The target is YhcF, a GntR-family DNA-binding transcriptional regulator from Eubacteriales: MIKFNESTPIYMQMIQKIKADIVAGKLKGGEKMLSVREFSESFKVNPNTVQRVFQELEREGITYSQRGIGTFIVDSDELLNQLKNTQAQKYAKRFVDEMTELGMSKEEISKYLIKVLGE

The starting design is a 92-residue minibinder: QSQYEGLSPEEREKLKEIQEKIQEIEKMLEEIEKEGPTEEGLEEAEKKVEEAIKLLKKNFTEEKAEYAYNDLSNNKAMVNMLKKELEELKAQ

Predicted structure:
Amino acid sequence: MIKFNESTPIYMQMIQKIKADIVAGKLKGGEKMLSVREFSESFKVNPNTVQRVFQELEREGITYSQRGIGTFIVDSDELLNQLKNTQAQKYAKRFVDEMTELGMSKEEISKYLIKVLGE
Amino acid sequence: QSQYEGLSPEEREKLKEIQEKIQEIEKMLEEIEKEGPTEEGLEEAEKKVEEAIKLLKKNFTEEKAEYAYNDLSNNKAMVNMLKKELEELKAQ
Repeated sequence: MIKFNESTPIYMQMIQKIKADIVAGKLKGGEKMLSVREFSESFKVNPNTVQRVFQELEREGITYSQRGIGTFIVDSDELLNQLKNTQAQKYAKRFVDEMTELGMSKEEISKYLIKVLGE
Repeated sequence: QSQYEGLSPEEREKLKEIQEKIQEIEKMLEEIEKEGPTEEGLEEAEKKVEEAIKLLKKNFTEEKAEYAYNDLSNNKAMVNMLKKELEELKAQ
């Protein structure tokens, strides 16, 4: 059972989990998504919340719907690279912000990053 | 629905009451998102979320009412997100 944190809306956490599963290869391009009902029962959330998840995924171009058949993950290397790049930028910004809170200059931050990459 | 399975008639009626409060909160949040947040609207929504959480915890454990706990957690997080959005708009 997935436990949601209380600081972020659940529909956003579900979207992030689906994006993470796509990047990790657990959900593949062209794969059919679980139905609204199946997601609602799996996550123990109201179907309205799941419907919002699907609406947002489609708006972002991550999924598409075929009437009477279901919702499918877009099969695109460009989408996969976009999702990876967005997450990488998020991690990099967090890294820089936290190092800056320690009082490090840009040169010091770069030096630590190069050191870690050489290990 | 599966959320009511295994509950007594009294428990089912109480959970339906809580779910009605949750639906009211969701309607309020939809209107706030559509029309733009105001301090008064968010304060009212926050009060209703807190009252519903208190009622839910008084009557049910998380295991007995997972849907309602998740729904109210979502609603609470939505209120907090919209409050931050309002503060950012004021700072511009």

The site has two parts: target residues E6 to M12, where a loop runs into a helix and presents P9, I10 and Y11, and a more polar stretch from S40 to R52. The binder lays helix 3 across both, while E33 on its helix 1 forms a salt bridge with target R52. All structures and outcomes here are computed predictions of the interface, not measurements. Each variant mutates the best binder so far, which we call the baseline.

A77→Q lengthens a helix 3 alanine that rests against target T8 and P9. With it in place, the binder is predicted to bind worse, and the alanine stays. The variant has no reliable placement on the target, perhaps because glutamine needs more room than this loop allows.

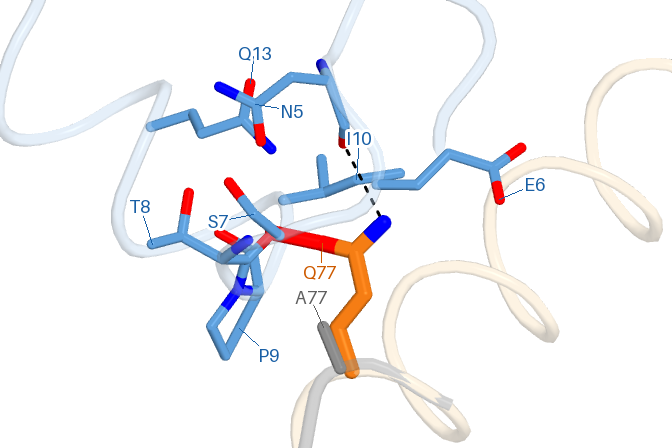
A77→Q, with the old side chain in gray, the new one in orange, and target residues including T8 and P9 in blue. In every panel, a dashed line is a polar contact in that particular model; some don't hold up in repeat predictions, and the text doesn't count them.

E26→W replaces a helix 1 glutamate that only grazes target N48. Next to the baseline, this variant is predicted to bind better, and it is carried forward. The tryptophan lies against target R52, and binder Q19 and D71 gain hydrogen bonds to target N46. A broad indole ring is a good partner for arginine, which may explain the gain.

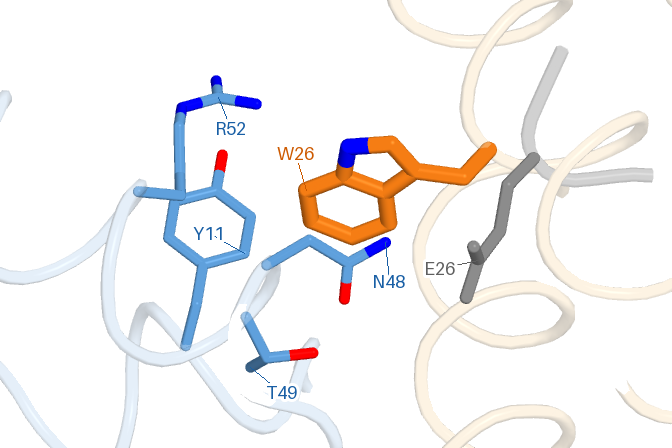
E26→W beside target Y11, N48, T49 and R52.

D71→Q changes a helix 3 aspartate that sits against target N46 and hydrogen-bonds to it, backbone included. Predicted binding worsens sharply, and the mutation is dropped. No dependable complex emerges, but a likely cause is the loss of the carboxylate, a strong acceptor well suited to the start of a target helix.

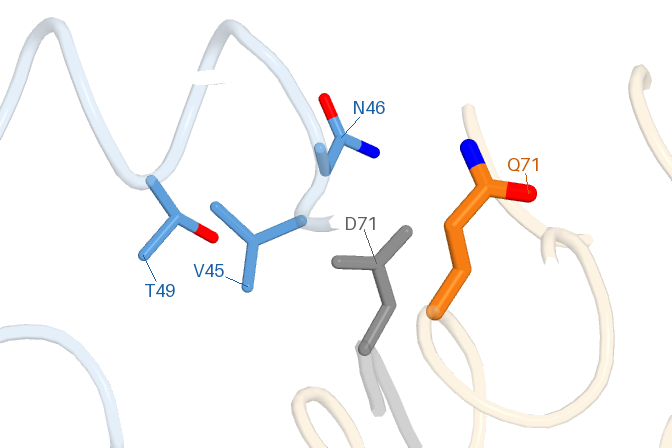
D71→Q with target V45, N46 and T49.

W26→Y puts a smaller aromatic where the indole meets target R52. It shifts modelled binding unfavorably, so tryptophan stays. The tyrosine merely brushes target T49, and hydrogen bonds are lost from binder Q19 and D71 to target N46 and from binder N74 to the target Y11 backbone. Aromatic character alone seems insufficient without the indole's size.

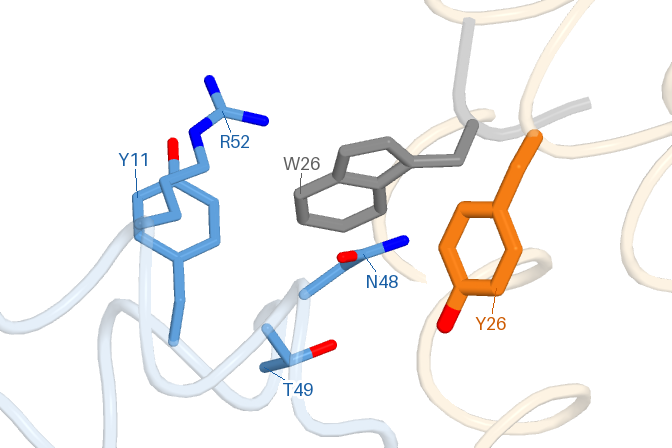
W26→Y near target Y11, N48, T49 and R52.

Q19→N + E33→D + N70→S shortens three polar side chains. On helix 1, Q19 hydrogen-bonds to target N46 and E33 pairs with target R52; on helix 3, N70 touches target I10 and bonds to the target K44 backbone. The expected affinity falls far below the baseline's, and none is kept. The binding mode becomes uncertain. Shorter side chains may fail to reach their partners, though we cannot blame any one mutation.

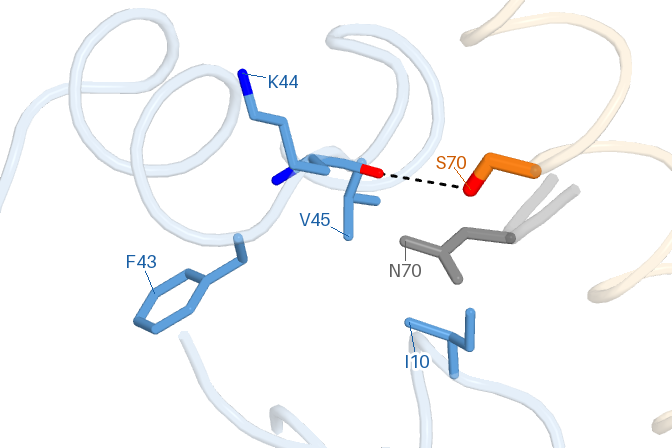
N70→S with target I10, F43, K44 and V45.

N74→L replaces a helix 3 asparagine that contacts target P9 and I10 and hydrogen-bonds to the backbone of target I10 and Y11. With leucine there, the binder is predicted to bind far worse, and the baseline stands. The variant finds no convincing position. Leucine is similar in size but cannot make those bonds, so it probably leaves the target backbone unsatisfied.

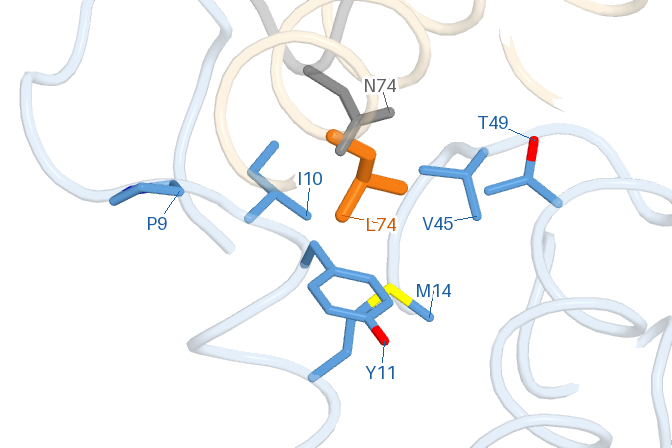
N74→L among target P9, I10, Y11 and T49.

N74→Q extends that same backbone-binding amide by one carbon. Compared with the baseline, the variant is computed to bind better, and it becomes the new baseline. Glutamine keeps the asparagine's contacts and adds a hydrogen bond to target T49. The extra reach apparently lets one amide connect both parts of the site.

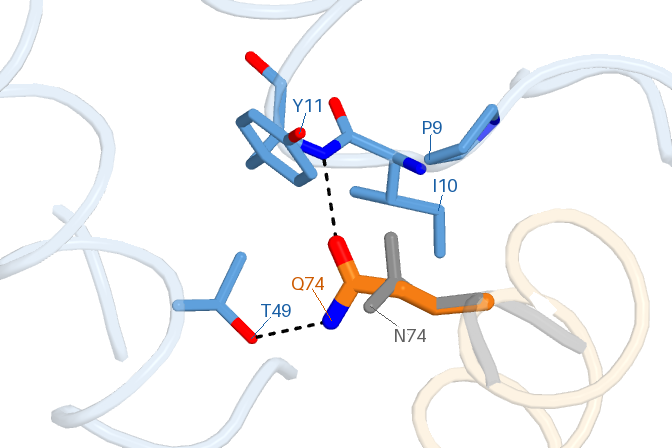
N74→Q with target P9, I10, Y11 and T49.

A77→T puts a branched side chain where alanine meets target T8 and P9. The predicted verdict is much weaker binding, so alanine is retained. Threonine keeps both contacts and bonds to the target E6 backbone, while binder Q3 gains a hydrogen bond to target N46. These contacts do not explain the loss; crowding, or threonine's poorer fit in a helix, might.

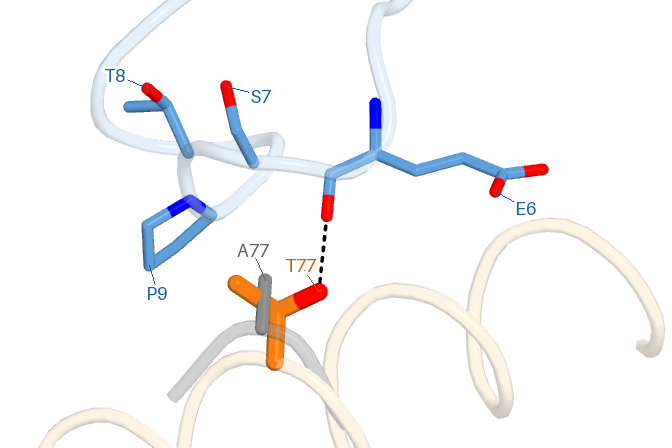
A77→T beside target E6, S7, T8 and P9.

Y67→F removes the hydroxyl from a helix 3 ring lying on target K44 and V45. It leaves predicted binding about where it was, and is not adopted. Phenylalanine holds those contacts and also touches target E41, suggesting that the ring does the useful work.

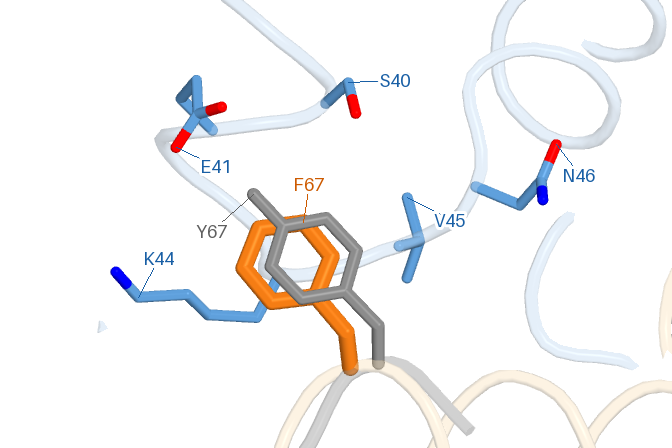
Y67→F with target E41, K44 and V45.

M81→W enlarges a helix 3 methionine nestled against target P9 and M12. The modelled affinity trails the baseline's by a wide margin, and methionine stays. The binder can no longer be placed with confidence. A rigid indole probably cannot follow a surface that suits a slender, flexible chain.

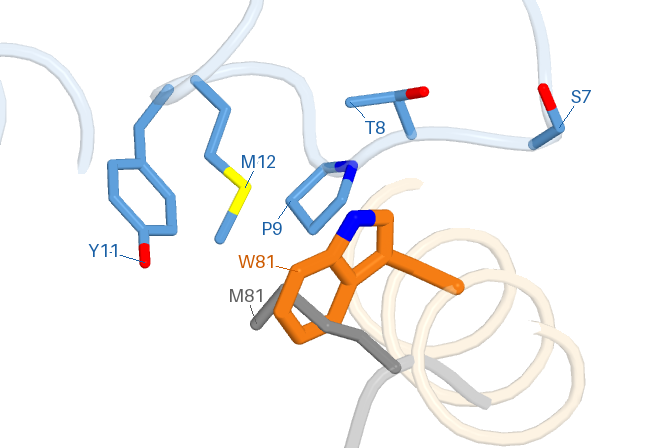
M81→W near target P9, Y11 and M12.

E62→K reverses the charge of a binder loop residue with no persistent target contact. With it in place, the binder is expected to bind about the same, and the baseline is unchanged. Lysine also finds no lasting partner, so this position is probably too remote for its charge to matter.

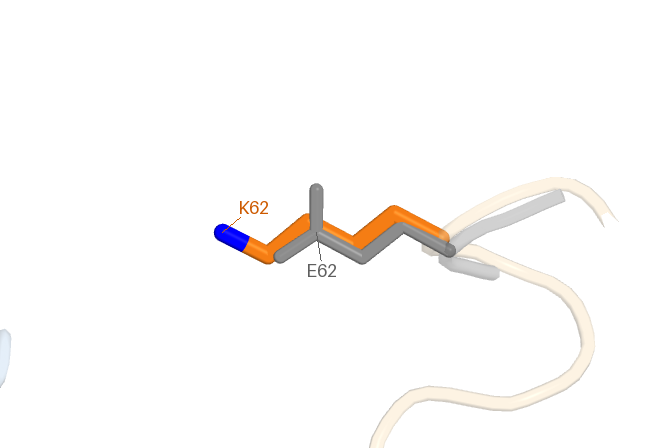
E62→K, with no target residue close enough to be drawn.

Q3→V alters a loop residue near the binder's N-terminus that has no consistent hold on the target. Against the baseline, the variant is predicted to bind far worse, and it is discarded. Valine makes no stable contact either, while binder Y67 gains a hydrogen bond to the target S40 backbone. The contacts leave this result unexplained.

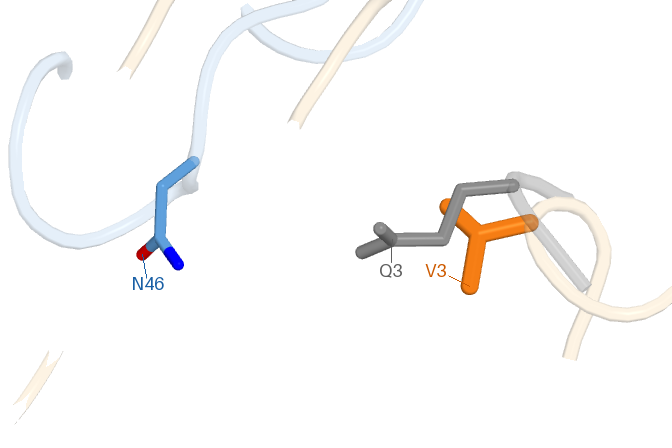
Q3→V with target N46.

M78→I replaces a helix 3 methionine that spans target P9 and Y11. It moves computed binding in the unfavorable direction, so methionine remains. Isoleucine touches target P9 but loses Y11, and binder W26 comes off target R52. The shorter, branched chain seems unable to cover the patch and may change how the binder sits.

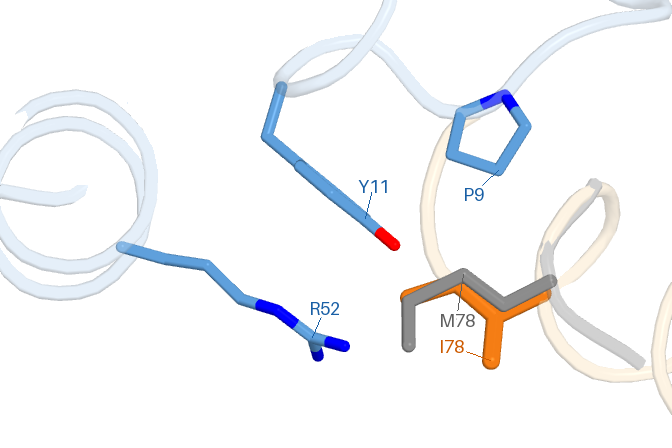
M78→I with target P9, Y11 and R52.

A77→W brings the largest side chain to the alanine's place against target T8 and P9. The predicted affinity is far below the baseline's, and the mutation is set aside. No well-defined complex results. Together with glutamine and threonine, this suggests that the helix approaches the target loop too closely to favor much more than a methyl group.

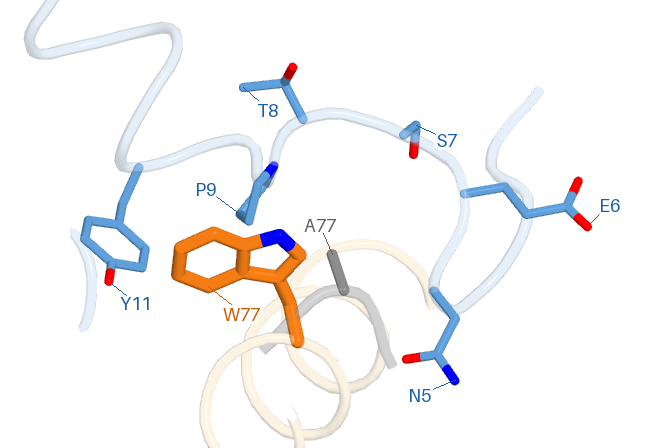
A77→W beside target E6, S7, T8 and P9.

Y67→F + D71→E + N75→H changes three helix 3 positions. In the baseline, Y67 lies on target K44 and V45, D71 contacts target N46 and bonds to its backbone, and N75 has no regular partner on the target. Predicted binding improves, and all three are carried forward. F67 adds contacts with target S40 and E41, E71 keeps hold of target N46 while bonding to target T49, and H75 makes no lasting contact. The longer carboxylate is an attractive explanation, but this variant cannot apportion the credit.

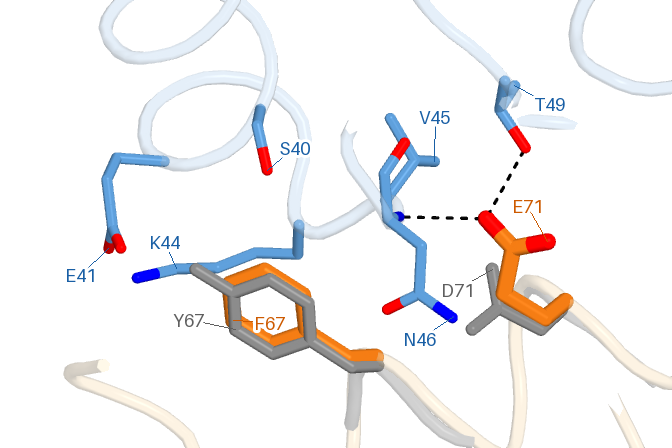
Y67→F + D71→E with target S40, E41, K44, V45, N46 and T49.

F67→Y restores the hydroxyl to the ring now touching target S40, E41, K44 and V45. It leaves modelled binding essentially unchanged, and the baseline keeps phenylalanine. Tyrosine contacts only target K44 and V45, and binder S2 loses a hydrogen bond to target E41, apparently at little cost. The preceding gain therefore probably comes from D71→E, N75→H or both.

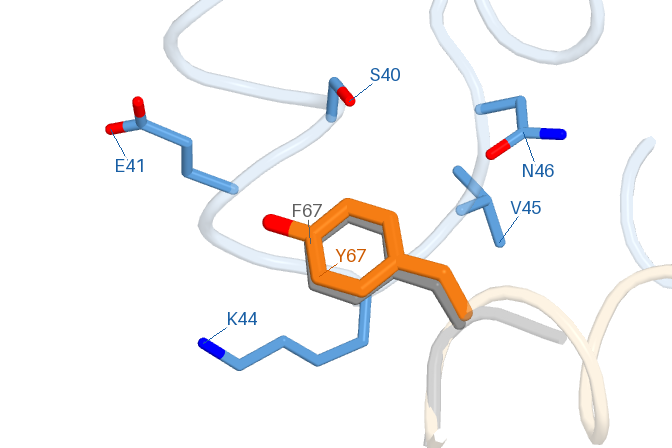
F67→Y near target S40, E41, K44 and V45.

E71→A truncates the glutamate that lies against target N46 and hydrogen-bonds to its backbone and to target T49. The expected affinity drops far behind the baseline's, so glutamate stays. The binder's position on the target becomes unreliable. Since aspartate and glutamate both serve here while glutamine and alanine do not, the negative charge is probably what counts.

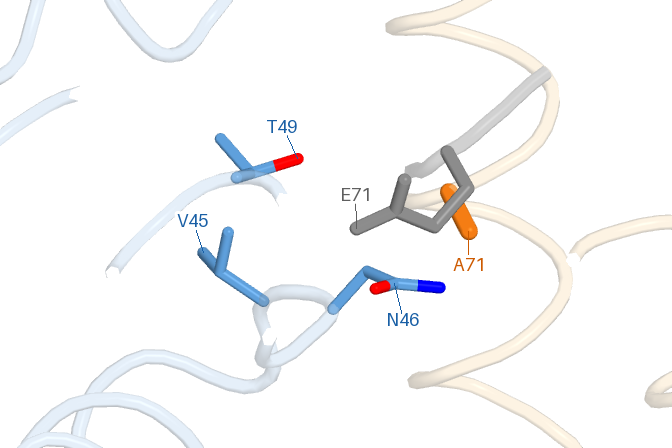
E71→A with target V45, N46 and T49.

The best design carries E26→W + Y67→F + D71→E + N74→Q + N75→H. Its interface is confidently modelled, and it is predicted to bind far better than the start. Its sequence is: QSQYEGLSPEEREKLKEIQEKIQEIWKMLEEIEKEGPTEEGLEEAEKKVEEAIKLLKKNFTEEKAEFAYNELSQHKAMVNMLKKELEELKAQ

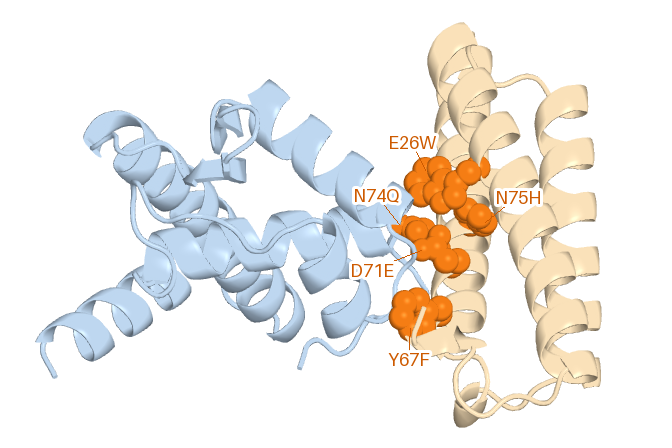
The whole final complex, with the target in pale blue, the binder in pale orange and the side chains that differ from the start as orange spheres.

Against this target, the predictions favor a helix that offers polar groups to the target's backbone and flanks them with close packing. Binder position 71 wants a carboxylate facing target N46. Position 74 wants an amide for the backbone of target I10 and Y11, preferably glutamine, which also reaches target T49. Around target P9, the preferred binder residues are a small alanine at 77 and flexible methionines at 78 and 81. Either phenylalanine or tyrosine at binder position 67 covers target K44 and V45, and tryptophan is favored at 26, against target R52. Binder Q19, E33 and N70 are best left at full length, although they were tested only together.

The predictions argue against enlarging binder position 77, neutralizing 71, making 74 hydrophobic, shrinking the ring at 26, or introducing branching at 78 or bulk at 81. Away from the steady contacts, a charge reversal at binder position 62 is tolerated but valine at 3 is not, so a residue without an obvious partner is not necessarily free to change.